Student: The target is a Cro/Cl family transcriptional regulator from Aeromonas: MKKHEVIGYFGNMARAMKAIGISRSLAVKWGEVIPAQHAVSFVIASNGELRLGLEDYPLLKEQDHSTQQAA
The starting design is a minibinder of 85 residues: SDEEYERLGASLFELGGTDDETLARLDRLIEAHPAESEAVAKGFQRKLLRVMSAEEYFSPRGRRVLARFLAIKRKAKRLRAAAAQ

The predicted pose of the binder on its target:
Amino acid sequence: MKKHEVIGYFGNMARAMKAIGISRSLAVKWGEVIPAQHAVSFVIASNGELRLGLEDYPLLKEQDHSTQQAA
Amino acid sequence: SDEEYERLGASLFELGGTDDETLARLDRLIEAHPAESEAVAKGFQRKLLRVMSAEEYFSPRGRRVLARFLAIKRKAKRLRAAAAQ
Repeated sequence: MKKHEVIGYFGNMARAMKAIGISRSLAVKWGEVIPAQHAVSFVIASNGELRLGLEDYPLLKEQDHSTQQAA
Repeated sequence: SDEEYERLGASLFELGGTDDETLARLDRLIEAHPAESEAVAKGFQRKLLRVMSAEEYFSPRGRRVLARFLAIKRKAKRLRAAAAQ
């Protein structure tokens, strides 16, 4: 799940963060790929219209929790 | 109040049992309280997000739990709408 997908569904990041009940300041530190924990929350808050995007989480290569883009 | 029903929904995790048993209890609980069903589901959701790790949600088991919870959440919305008529 990517940040722009979340913004597309909720209108802006502030609305999205309110929908999952988390501080808006946390999203400032996120990369384009939403942390997996919060991706789940967004799926639930969107009633399943947003998808987990399993391709963005190549199943826990157990790498850095800061950046996943190892092209 | 909504808060009482939110706590009731969250309390289902304190009863123990399998994922299927817990979700079945939620399903029955919203049927018993149609007017408050969304509050019950909200309390359950809040607790579910605290007790299941992100890794678990991405597993086949976790995806099944999420899909079933989403179906119950949609049902709760229908039950509340019907109760409001």
Where do they meet?

Tutor: Binder helices 3, 4 and 5 cover a largely nonpolar target patch that includes A36, V40, V43, I44, L52, L54, Y57 and L60, along with polar Q37 and N47. Every structure and binding verdict here is predicted from a modeled interface, not measured.

Student: The start is the current lead, and the first step is Q45E/R63Q. Binder Q45 rests on target I44, and binder R63 on target L54. Should this pair be avoided?

Tutor: Yes, predicted binding drops, and the binder cannot be placed reliably. A charge beside nonpolar I44 may be costly, or glutamine may lack the reach of arginine.

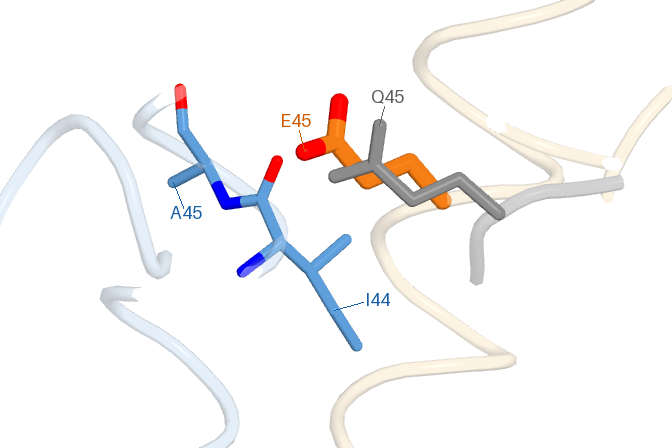
Q45E beside target I44 and A45, with the old side chain gray, the new one orange and target residues blue. These views use one predicted model apiece and draw its polar contacts as dashes; the description keeps to bonds found in a majority of the models.

Student: Next is Y57L/L70V. Binder Y57, in helix 4, touches target V40, and L70, in helix 5, touches target N47. Is this a gain or a loss?

Tutor: Seemingly a loss, with no dependable pose. Both side chains shrink and might fall short of their partners, but their effects cannot be separated.

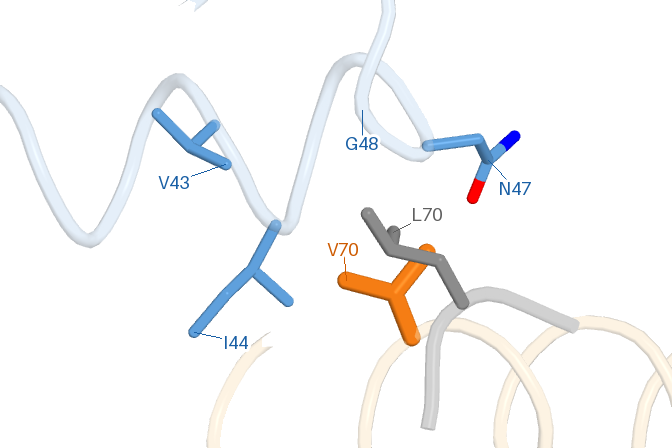
L70V near target V43, I44, N47 and G48.

Student: F58A changes a helix 4 residue that sits among target A36, L52, L54 and Y57. Does it outperform the current lead?

Tutor: No, it is predicted to underperform by a wide margin. Its placement is uncertain, but removing the ring probably leaves a nonpolar hollow unfilled.

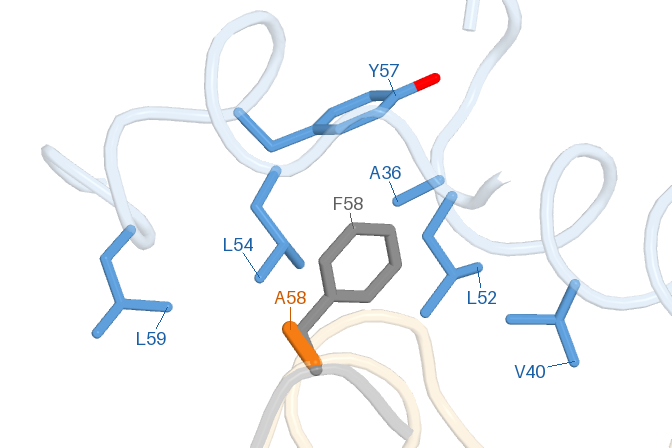
F58A laid onto the earlier design's pose, among target A36, L52, L54 and Y57.

Student: In helix 4, E55 lies against target L60 and Y57 against target V40. Does E55V/Y57L make the association less stable?

Tutor: Yes, the modeled association is less stable, and no clear arrangement emerges. Valine is a poorer helix former than glutamate, and leucine lacks tyrosine's flat face; either could matter.

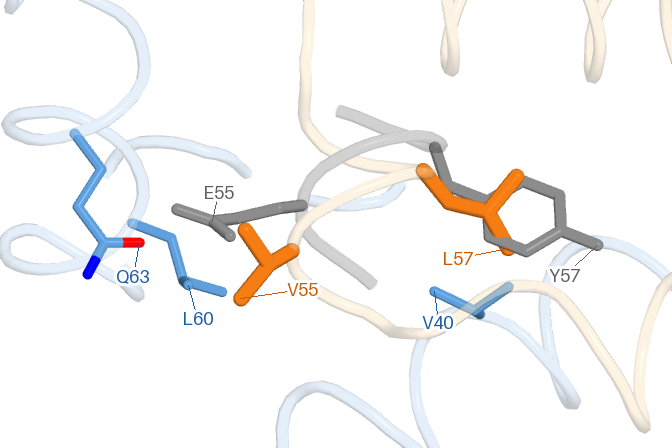
E55V/Y57L with target V40, L60 and Q63.

Student: F58L/F69W alters the ring among target A36, L52, L54 and Y57, plus a helix 5 residue that only grazes target I44. Does it strengthen, weaken or preserve binding?

Tutor: It weakens binding greatly, by this estimate, and the new contacts are unresolved. Leucine may fill the hollow poorly, or tryptophan may crowd the interface.

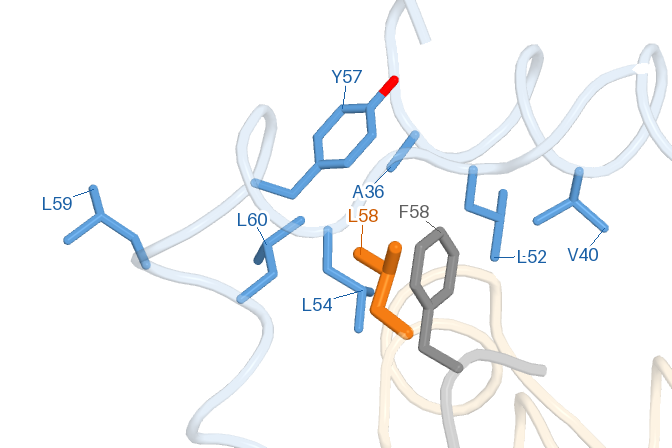
F58L surrounded by target A36, L52, L54 and Y57.

Student: Binder L66, in helix 5, nestles against target V43, I44 and L52. Does L66Y strengthen the binder's hold?

Tutor: No, predicted binding gets much weaker. There is no trustworthy pose, but a space that suits leucine is probably too tight and nonpolar for a long ring bearing a hydroxyl.

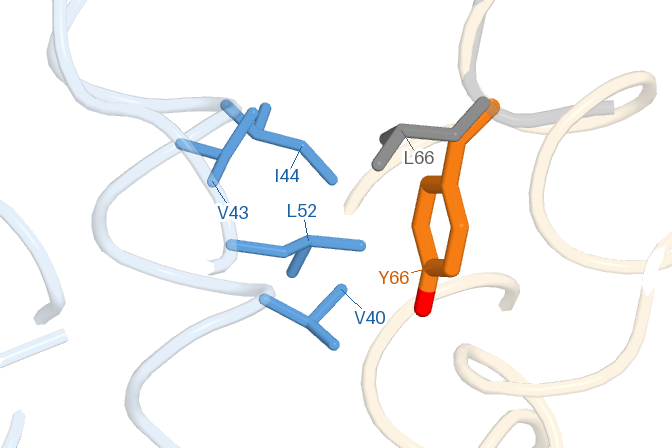
L66Y laid onto the earlier design's pose, beside target V43, I44 and L52.

Student: The next step is R63W, where the helix 5 arginine leans on target L54. Should it be avoided?

Tutor: Yes, computed binding drops sharply, and the binder finds no definite position. Arginine's flexible stem can lie along a leucine with its charge in water, a fit that rigid tryptophan may be unable to copy.

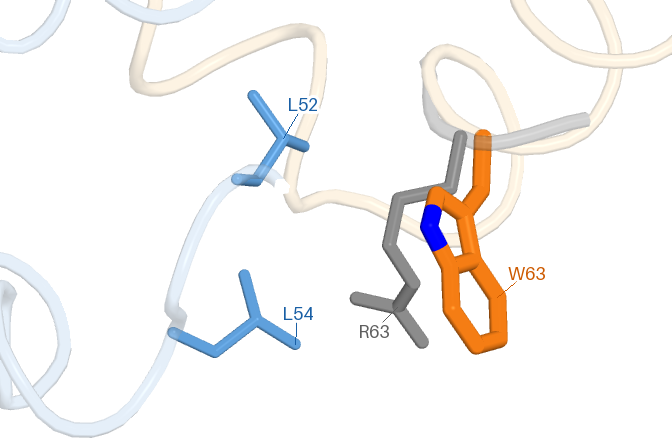
R63W laid onto the earlier design's pose, near target L52 and L54.

Student: Binder Y57 touches target V40, while K73, in helix 5, hydrogen bonds to target N47 and the backbone of target I44. Is Y57L/K73I a gain or a loss?

Tutor: A predicted loss, with the geometry left in doubt. An isoleucine side chain cannot make those hydrogen bonds, though Y57L may share the blame.

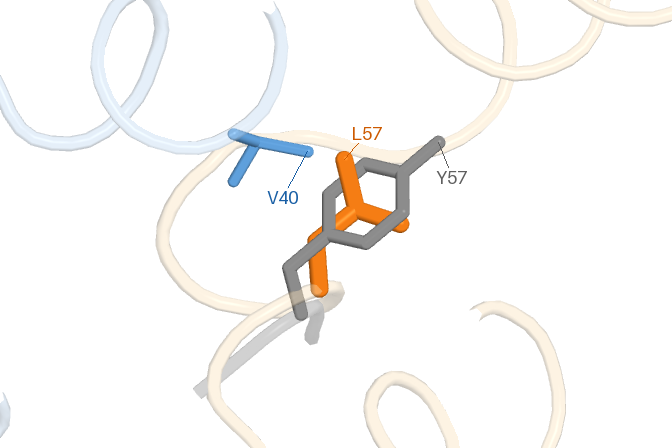
Y57L laid onto the earlier design's pose, next to target V40.

Student: F58I/R63I replaces two binder residues that touch target L54, with F58 also meeting target A36, L52 and Y57. Is it fair to say it outperforms the current lead?

Tutor: No, it falls far behind in the prediction and lacks a credible pose. Isoleucine branches close to the backbone, so it may match neither the ring's breadth nor the arginine's reach.

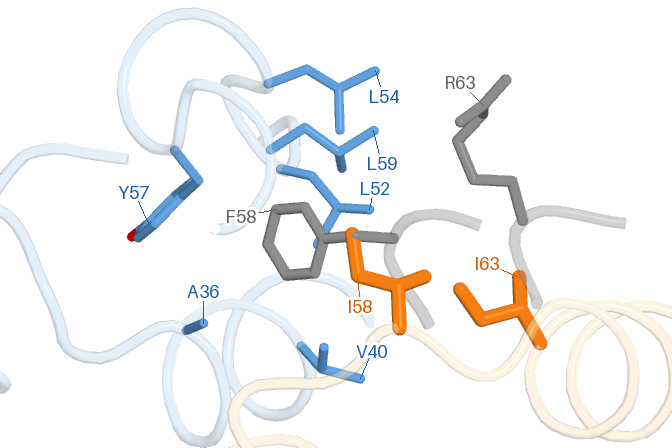
F58I/R63I laid onto the earlier design's pose, among target A36, L52, L54 and Y57.

Student: K73W changes only the lysine that bonds to target N47 and the I44 backbone. Does it make the association less stable?

Tutor: Yes, the association is expected to be less stable. The new contacts are unclear, but tryptophan probably cannot position its ring NH to replace lysine's flexible amino tip.

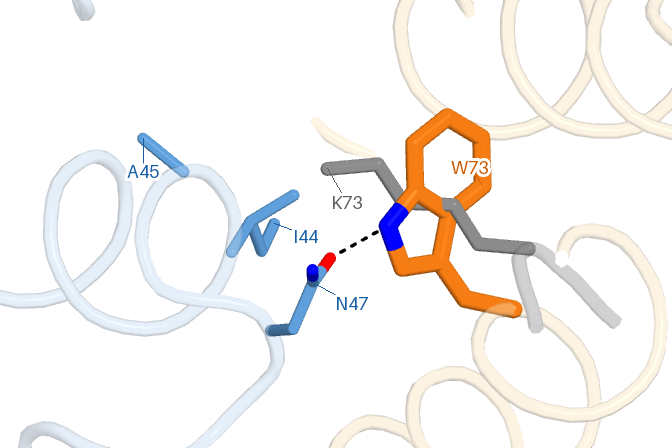
K73W beside target I44, A45 and N47.

Student: Binder L49, in helix 3, meets target I44, and binder L70 meets target N47. What is your best estimate for L49I/L70T?

Tutor: Binding weakens greatly, by this estimate, with no convincing placement. Both new residues favor helices less than leucine does, so helix stability and packing could both suffer.

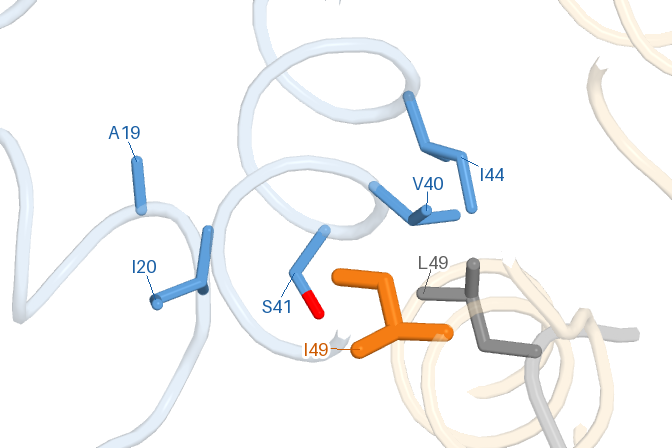
L49I near target I20, V40, S41 and I44.

Student: Binder L8, in helix 1, has no lasting target contact, while A54, in helix 4, touches target A36 and Q37. Does L8Y/A54V strengthen the hold?

Tutor: No, predicted binding stays roughly where it is, so the start remains the current lead. Y8 makes no consistent contact either, V54 keeps alanine's partners, and binder L66 loses target L52. The edits could be neutral or could cancel.

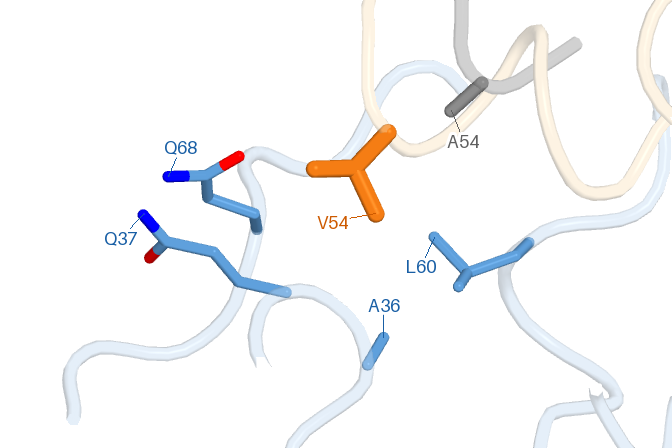
A54V with target A36, Q37 and L60.

Student: Then comes A54V alone, at that same alanine against target A36 and Q37. Should it be avoided?

Tutor: No, it boosts predicted binding and becomes the current lead. Valine keeps both partners and reaches target L60, so its extra carbons probably fill spare room. The pose also shifts: binder L49 gains target I20, and binder Y57 gains target V43 and L52, while F58 loses target A36 and Y57, and R63 loses target L54. L8Y apparently offsets the gain in the previous step, though its own contacts don't explain how.

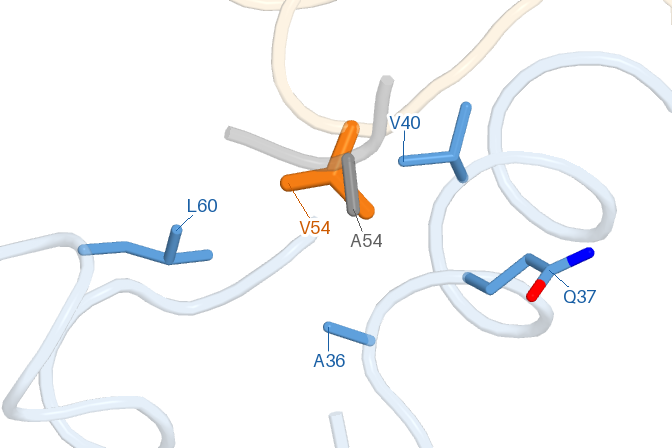
A54V among target A36, Q37, V40 and L60.

Student: On that design, binder loop residue M52 touches target I44, and binder Y57 touches target V40, V43 and L52. Is M52E/Y57M a gain or a loss?

Tutor: Seemingly a loss. E52 has no steady partner, and M57 keeps only target V40. As the binder moves, F58 picks up target A36, V40 and Y57, and L49 loses target I20. Reduced nonpolar packing at the edited positions probably outweighs what F58 gains.

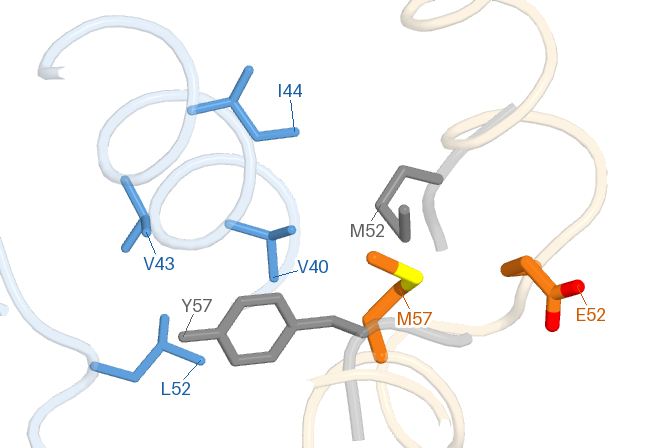
M52E/Y57M near target V40, V43, I44 and L52.

Student: L70V/K77Q lies in helix 5, where L70 rests on target N47 and K77 has no regular contact. Does it outperform the current lead?

Tutor: It does in the prediction, and both edits carry forward. V70 touches target I44 as well as N47, and Q77 hydrogen bonds to N47. The pose adjusts, bringing binder E55 onto target L60 and F58 onto target A36 and Y57, while L49 leaves target I20, S41 and I44. Pairing two amides may help, as may valine's fit, but neither edit is tested alone.

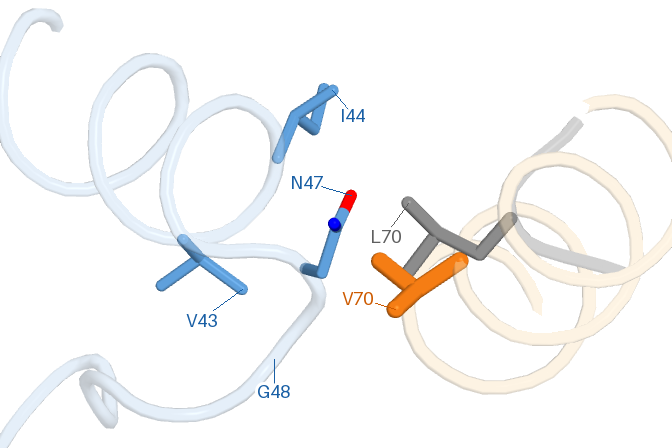
L70V beside target V43, I44, N47 and G48.

Student: Binder F58 now meets target A36, L52, L54, Y57 and L60. Binder K73 lies on target I44 and bonds to its backbone and to N47. Does F58R/K73R make the association less stable?

Tutor: Yes, far less stable as modeled, with no reliable geometry. Burying a charge in the nonpolar hollow is the likeliest cause, although arginine at 73 could also disturb the hydrogen bonds.

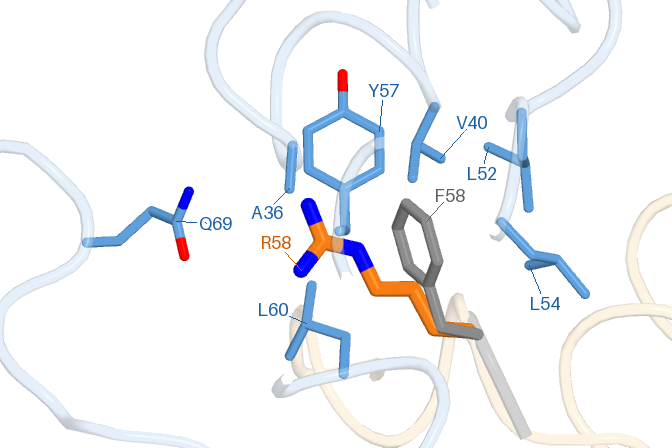
F58R laid onto the earlier design's pose, among target A36, L52, L54, Y57 and L60.

Student: Binder R63 touches target L52 and L54, and binder L66 touches target V43, I44 and L52. Does R63V/L66Q strengthen, weaken or preserve binding?

Tutor: It weakens binding severely, by this estimate, leaving the pose undetermined. Glutamine would put a polar amide against nonpolar side chains, and valine may be too short to replace arginine.

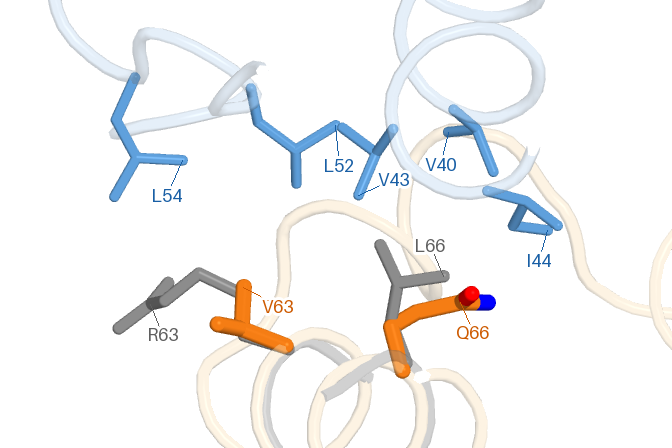
R63V/L66Q laid onto the earlier design's pose, near target V43, I44, L52 and L54.

Student: In the current lead, binder Y57 touches just target V40. Does Y57F strengthen the hold?

Tutor: Yes, it strengthens predicted binding and is kept. F57 still touches only V40, so the contacts don't explain the gain. Perhaps a ring without a hydroxyl is easier to bury.

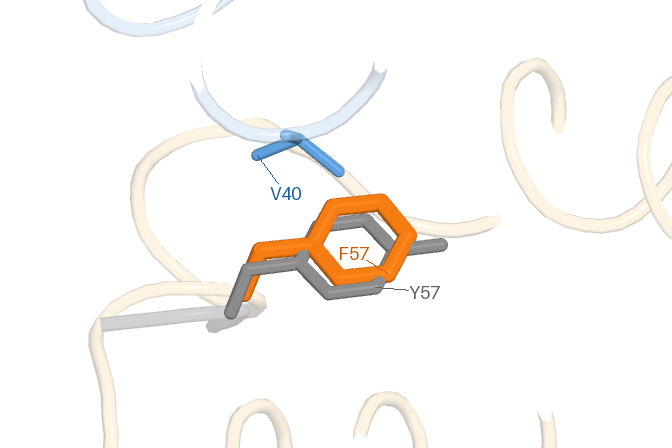
Y57F next to target V40.

Student: Which design is best overall?

Tutor: The one carrying A54V/Y57F/L70V/K77Q, which is predicted to bind far better than the start and has a confidently modeled interface: SDEEYERLGASLFELGGTDDETLARLDRLIEAHPAESEAVAKGFQRKLLRVMSVEEFFSPRGRRVLARFVAIKRKAQRLRAAAAQ

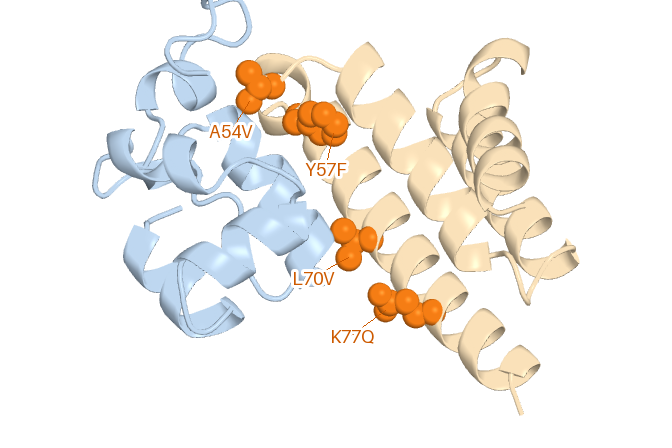
The final complex, with the target pale blue, the binder pale orange and side chains that differ from the start as orange spheres.

Student: So what does this target want from a binder?

Tutor: The predictions favor a closely fitted nonpolar core: phenylalanine at binder position 58 among target A36, L52, L54, Y57 and L60, and leucine at 66 against target V43, I44 and L52. Around it, they prefer valine to alanine at 54, beside target A36 and Q37, and phenylalanine to tyrosine at 57, on target V40. Long, flexible arginine suits 63, over target L52 and L54.

At the polar edge, they favor lysine at 73, bonding to target N47 and the I44 backbone. Valine at 70 and glutamine at 77, both meeting N47, are supported only as a pair.

They disfavor stripping the ring from 58, or putting bulky aromatics at 63, 66 or 73. Charged or polar replacements at 52, 58 and 66, and nonaromatic ones at 57, also look unpromising, though that evidence comes only from combined edits.